User: Which surface of the target does this binder cover? The target is a Tir chaperone (CesT) family protein from Aureimonas.

Target sequence: MTLSTASRDTIAAFAAQLGLPLPASPDGSYSFAFRQSGLVTFTAAEGSERVVMSLARNVQLGDAGEERLLQMAGPDPTTGQFLHTGVTRDGSALLAVSLDEGFDLPTVESGLQRLLAAGRALG

Starting minibinder: MLKIKFENISKEDKELFKDFIKELKEDEEELEEEEDEEKIIKILLKWLRKGNKLFKKLPSNSRVWISLARGGGILGNILFFFNPSN

The two are predicted to dock like this:
Amino acid sequence: MTLSTASRDTIAAFAAQLGLPLPASPDGSYSFAFRQSGLVTFTAAEGSERVVMSLARNVQLGDAGEERLLQMAGPDPTTGQFLHTGVTRDGSALLAVSLDEGFDLPTVESGLQRLLAAGRALG
Amino acid sequence: MLKIKFENISKEDKELFKDFIKELKEDEEELEEEEDEEKIIKILLKWLRKGNKLFKKLPSNSRVWISLARGGGILGNILFFFNPSN
Repeated sequence: MTLSTASRDTIAAFAAQLGLPLPASPDGSYSFAFRQSGLVTFTAAEGSERVVMSLARNVQLGDAGEERLLQMAGPDPTTGQFLHTGVTRDGSALLAVSLDEGFDLPTVESGLQRLLAAGRALG
Repeated sequence: MLKIKFENISKEDKELFKDFIKELKEDEEELEEEEDEEKIIKILLKWLRKGNKLFKKLPSNSRVWISLARGGGILGNILFFFNPSN
């Protein structure tokens, strides 16, 4: 599935605000590498009605790290934004938020801050 | 309530999860009234580790969500996800 034009425009605005290029992957996703934070990816989900914004951390999870990852999942007590947690295929820590179609730049920025804060809590 | 969502996964590949899903449903019954957070986390860790072993057998664009809710709250949420840039 591919991202809607509105979603692509908002992601492009996000990239421009950071001074980053906006290369599309062949599958229609957009990824941004942050040296100390990890890989942020925007992918279409559920027939393009939602966008998953994810952070993959290159950290090794021990048993305690896996427990923290599982405990972090859930709604933000202040905003209600749900944090999904898990692992990539290679076992890296994965954090994700789901963005409703029609999301704006402040929503992307808020989602990014949530992902980065959660990523720092993993160590 | 246990929810499992598969995205970009064939019917054949979903069969790899058949016994795992049965185990999740049995664990859900045990978790129905469990209040000990440590016991809950141990079961979720089991789900994470067993699920990841199965997830490694799937195509790179696959996603699996597992969530467990009770009384309006979330007891567990596990996402298996491949980031295509790696």

Advisor: It covers a stretch of the target's β-sheet, nearby loops and an acidic helix bearing D63, E66, E67 and L70. The binder meets them mainly with its second helix and its strands. All structures and changes in binding here are computed predictions, unconfirmed by measurement.

User: What happens with E37R and F80S in the binder?

Advisor: This mutant is inferior by the score to the starting sequence and has no reliable pose. Before the edits, E37 in helix 2 has no steady target contact, and F80 in strand 3 grazes target V87. Losing the aromatic ring may matter, but the edits cannot be separated.

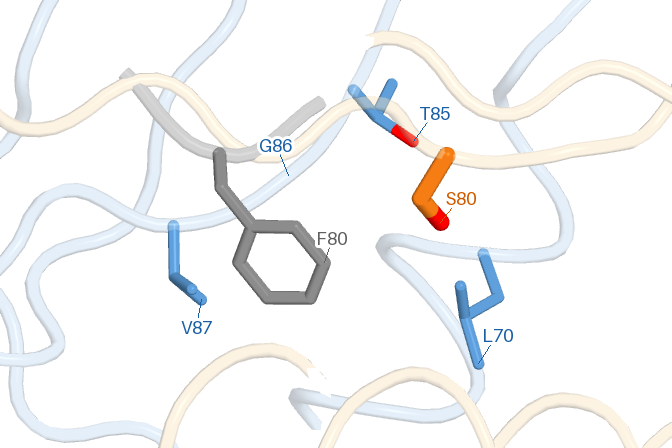
F80S on the earlier pose near target L70, T85, G86 and V87, with the old side chain gray, the new one orange and target residues blue. These views use one predicted model apiece and draw its polar contacts as dashes; only those that persist from model to model count as bonds in the text.

User: And L45R, in helix 2?

Advisor: It is superior by the score and becomes the parent sequence. Leucine rests against target E66, E67 and L70. Arginine still reaches L70 and adds salt bridges to D63, E66 and E67. Its long stem and positive tip probably suit this partly greasy, strongly acidic patch.

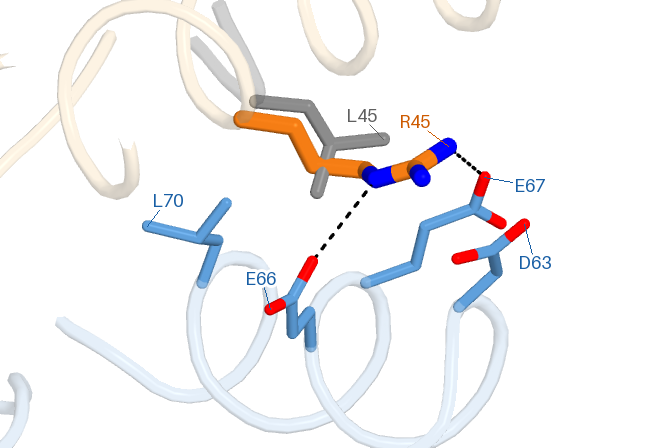
L45R beside target D63, E66, E67 and L70.

User: What about E37A with P59I?

Advisor: The pair is far inferior by the score, with no dependable pose. In the parent sequence, E37 makes no lasting target contact, while the backbone of loop residue P59 hydrogen-bonds to target R89. Proline's rigidity may position that loop, though neither edit is isolated.

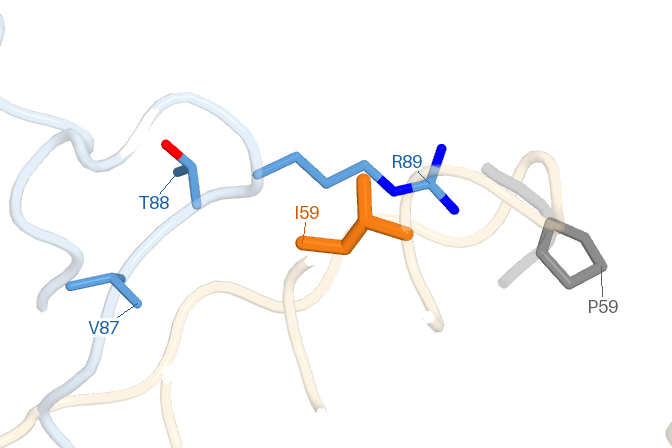
P59I on the earlier pose near target V87, T88 and R89.

User: How does L79K fare in strand 3?

Advisor: By the score it is far inferior. Leucine touches target L94 and pairs its backbone with target T85 and V87, as neighboring sheet strands do. With lysine the pose shifts: the side chain meets target H84, and only the T85 pairing survives. A charge seems poorly suited to this hydrophobic spot.

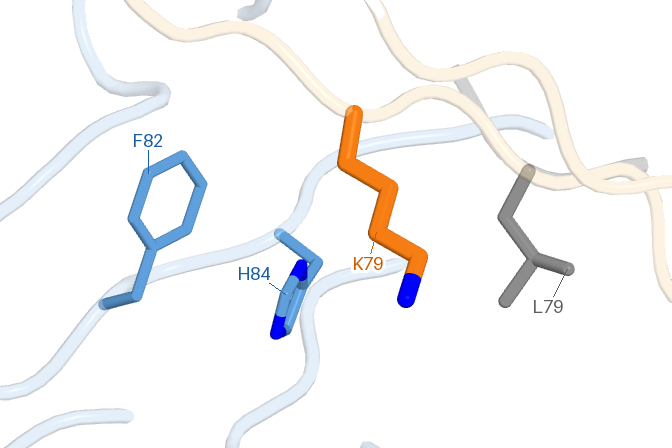
L79K near target F82 and H84, with the old binder laid onto the new pose.

User: What does F81A do in the same strand?

Advisor: It gives a superior mutant by the score, so the parent sequence now carries L45R and F81A. The ring's contacts with target T43, S54 and L94 disappear, but alanine gains a backbone hydrogen bond with target V87. Less bulk may let the strands pair more closely.

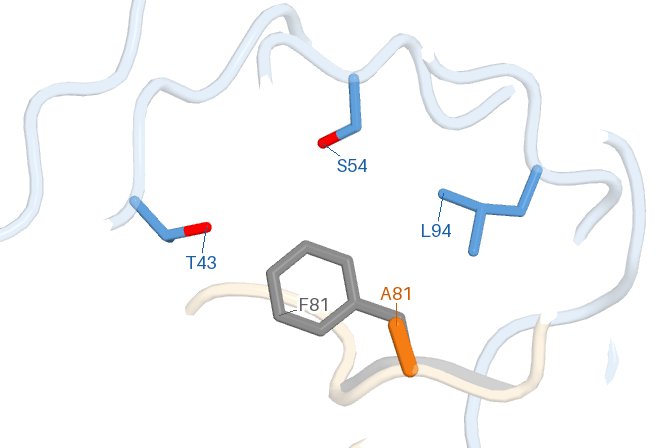
F81A near target T43, S54 and L94.

User: Does L79K behave differently with A81 present?

Advisor: It is again far inferior by the score. Leucine here sits against target H84 and L94 and keeps both backbone pairings, whereas the lysine mutant cannot be placed with confidence. Trimming the nearby side chain apparently does not make the charge acceptable.

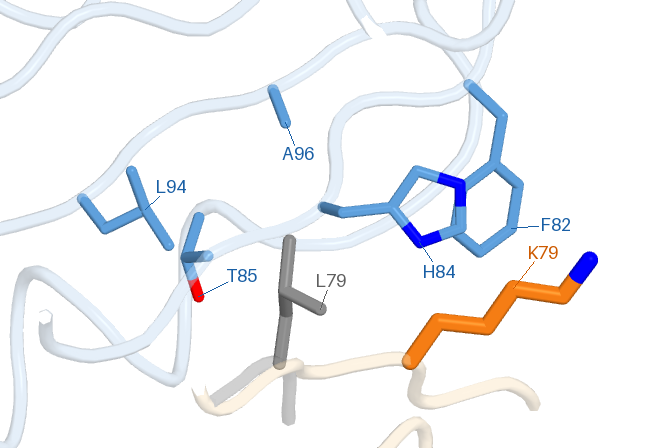
L79K on the earlier pose near target F82, H84, T85, L94 and A96.

User: What about S85Y, near the binder's end?

Advisor: The score is about level, and the parent sequence stays. Neither serine nor tyrosine holds a contact with the target, so the added ring probably has nothing to engage.

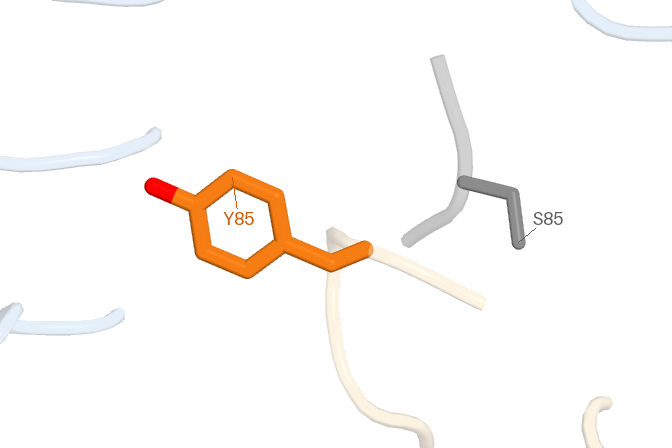
S85Y, with the old binder laid onto the new pose and no target residue close enough to draw.

User: And L58Y, in the loop after helix 2?

Advisor: That mutant is far inferior by the score and lacks a reliable pose. Leucine only brushes target R89, so the contacts do not explain the drop. Tyrosine might disturb the binder's own packing.

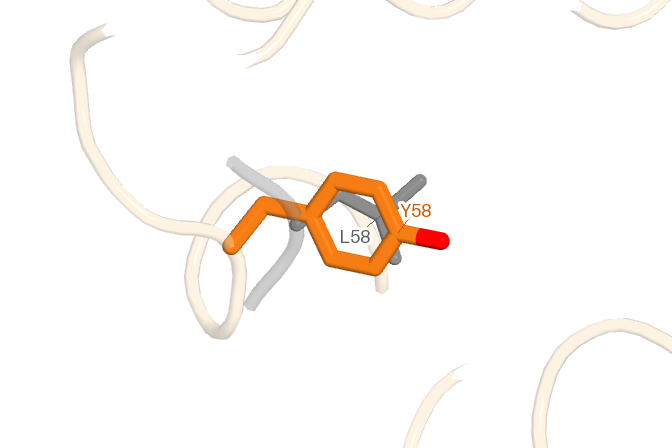
L58Y, with no target residue close enough to draw.

User: How do N52M and R63L do together?

Advisor: They are inferior by the score. Methionine in helix 2 lies against target V87, as asparagine does. In strand 2, arginine hydrogen-bonds to target T43 and the A44 backbone, while leucine merely skims target A45 and V52. Those lost bonds are a plausible cause, though N52M may contribute.

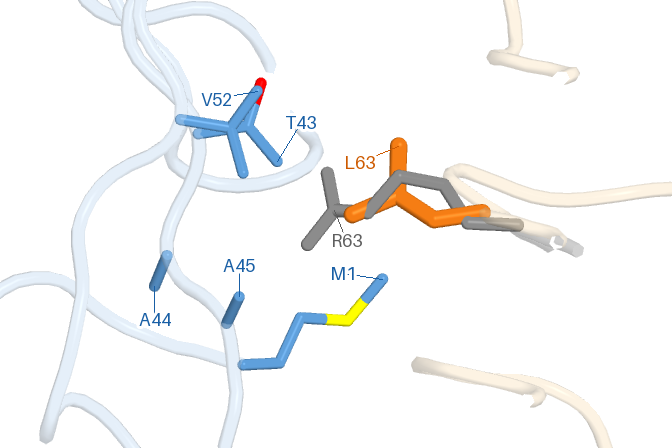
R63L near target M1, T43, A44, A45 and V52.

User: What comes of N8V?

Advisor: A far inferior mutant by the score, with no trustworthy pose. This loop asparagine hardly reaches target M1, so its contacts offer little explanation. Asparagine adopts turn shapes that branched valine resists, which could matter.

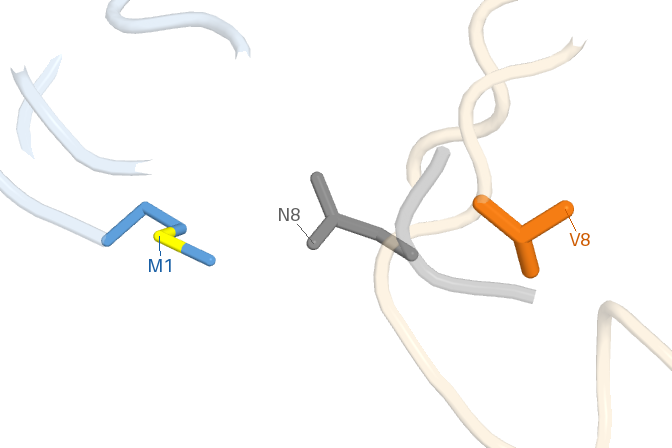
N8V near target M1.

User: And I74V, in strand 3?

Advisor: It roughly ties by the score and is not kept. Both side chains lean on target F82, suggesting that isoleucine's extra carbon is dispensable.

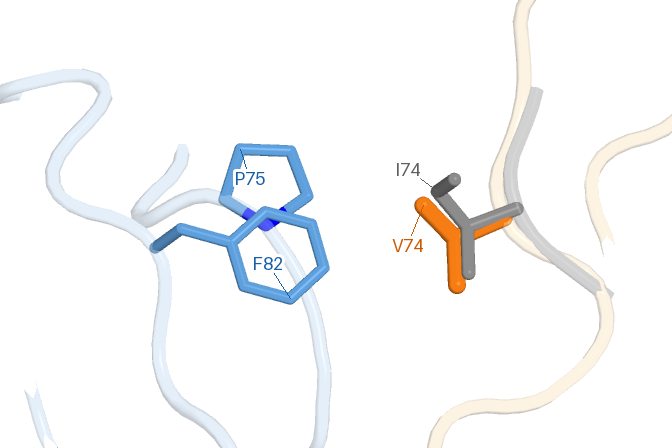
I74V near target P75 and F82.

User: What about L24V plus L79V?

Advisor: The combination is far inferior by the score. Position 24, in helix 1, has no steady target contact either way. V79 keeps the backbone pairing but no longer reaches target L94, and binder R45 loses its contact with target L70. Valine may be too short, or L24V may weaken the fold.

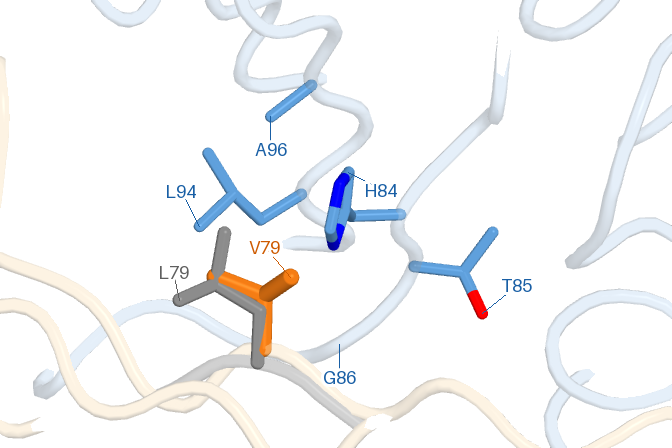
L79V near target H84, T85, G86, L94 and A96.

User: How does the binder respond to N52Q and F82H?

Advisor: This mutant is superior by the score, and both edits join the parent sequence. The longer glutamine keeps asparagine's contact with target V87, reaches G91 and hydrogen-bonds to the R89 backbone. In the loop after strand 3, histidine settles against target R89, which phenylalanine only grazes. Both may help hold that target loop, but neither earns the credit alone.

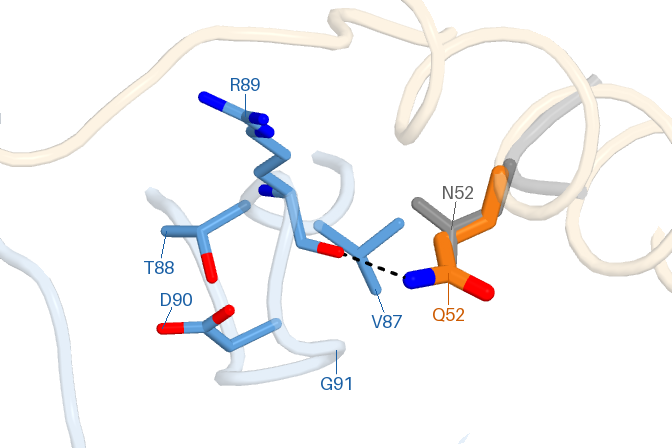
N52Q near target V87, T88, R89, D90 and G91.

User: What about K56E, in helix 2?

Advisor: By the score, little changes, and lysine stays. Glutamate gives up lysine's packing against target R89 but keeps the backbone hydrogen bond. Reversing the charge brings no predicted gain, so the backbone contact probably matters more.

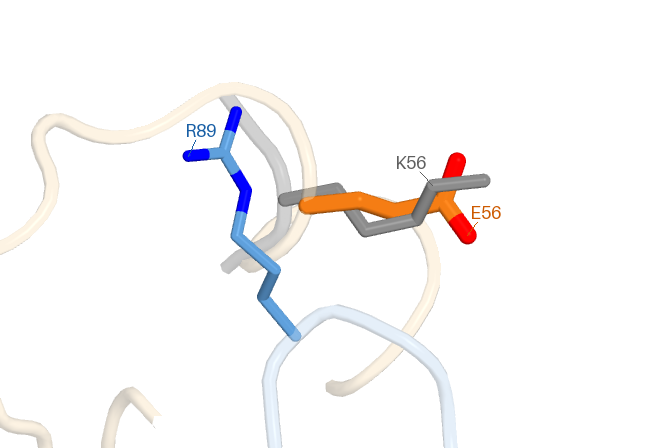
K56E beside target R89.

User: And L44I with I78A?

Advisor: Together they are far inferior by the score. I44 in helix 2 meets target L70 more fully than leucine does. In strand 3, however, alanine loses isoleucine's contact with L70, and binder L79 loses target H84. A cavity at 78 could be responsible, though neither edit is seen alone.

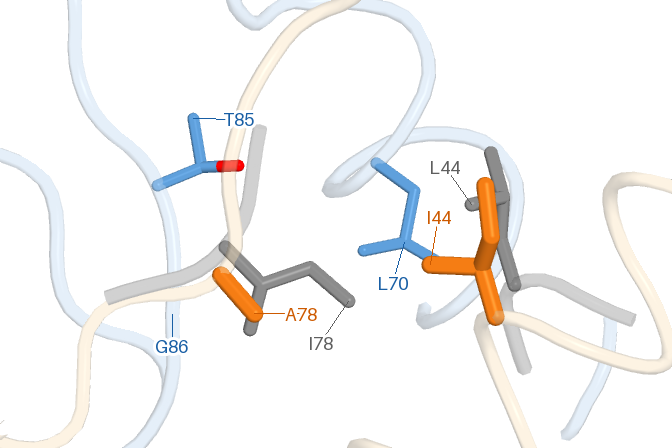
I78A and L44I near target L70, T85 and G86.

User: What happens with L44W and K56Y?

Advisor: The result is far inferior by the score. Tryptophan, like leucine, only skims target L70, and tyrosine preserves both kinds of contact that lysine makes with target R89. The contacts leave this outcome unexplained.

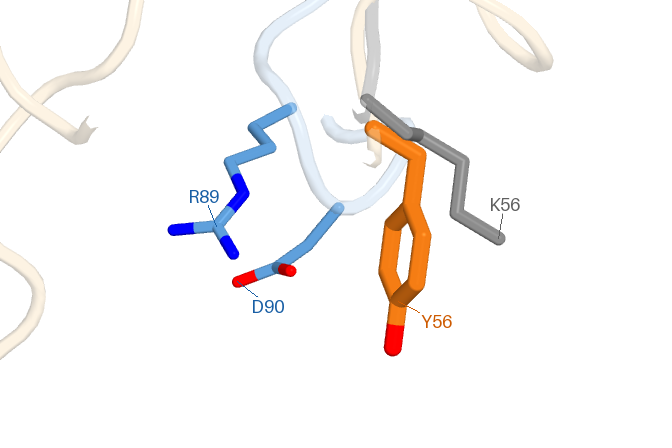
K56Y near target R89 and D90.

User: How about W65H, in strand 2?

Advisor: Histidine is inferior by the score. Tryptophan spans target V52 and H84, while the smaller, more polar ring only brushes H84. Binder R63 also loses contact with target V52. This patch seems to need a broad hydrophobic face.

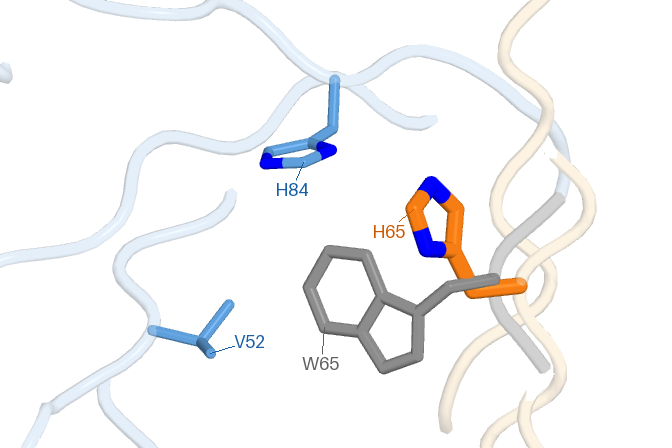
W65H near target V52 and H84.

User: What about L79K with H82F?

Advisor: That pairing is far inferior by the score. Lysine lies against target F82 and H84, losing leucine's L94 contact and backbone bond to V87. The restored binder phenylalanine meets target V87 instead of R89. L79K alone does badly in earlier backgrounds, so it is the likelier cause.

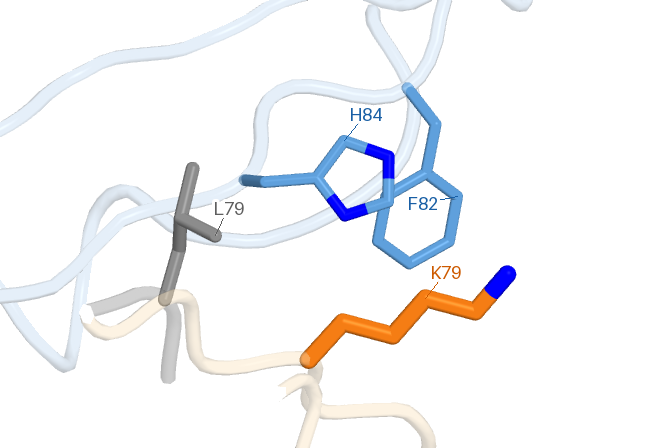
L79K near target F82 and H84, with the old binder laid onto the new pose.

User: Which design comes out best?

Advisor: The one carrying L45R, N52Q, F81A and F82H. It is far superior by the score to the start, and its interface is predicted with confidence.

Final sequence: MLKIKFENISKEDKELFKDFIKELKEDEEELEEEEDEEKIIKILRKWLRKGQKLFKKLPSNSRVWISLARGGGILGNILFAHNPSN

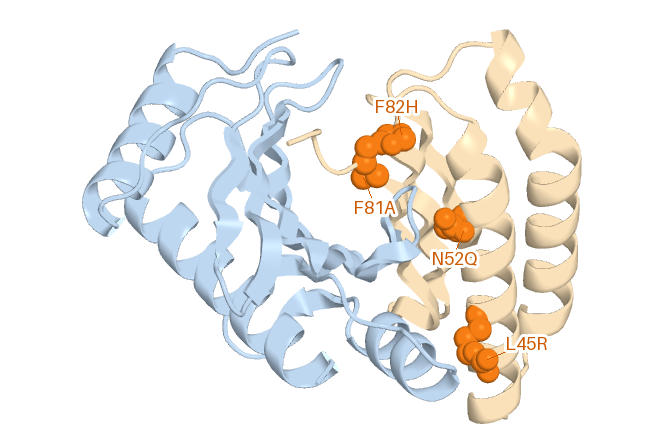
The final complex, with the target pale blue, the binder pale orange and side chains that differ from the start as orange spheres.

User: What does this target want from a binder?

Advisor: The predictions favor a long, positive side chain at binder position 45, facing target D63, E66 and E67, with binder R49 adding salt bridges. They favor a binder strand paired with target T85 and V87, with leucine at 79 reaching target L94 and a small residue at 81. Binder W65 supplies a broad ring over target V52 and H84.

With less certainty, since these edits come in pairs, they favor hydrophobic bulk at binder 78 against target L70, arginine at 63 bonding to target T43 and A44, and glutamine at 52 with histidine at 82 around target R89.

Binder positions 74 and 85 tolerate the edits tried, and 56 accepts glutamate. The predictions argue against lysine at 79, histidine at 65, valine at 8 and tyrosine at 58, even though those two loop positions have little target contact when edited.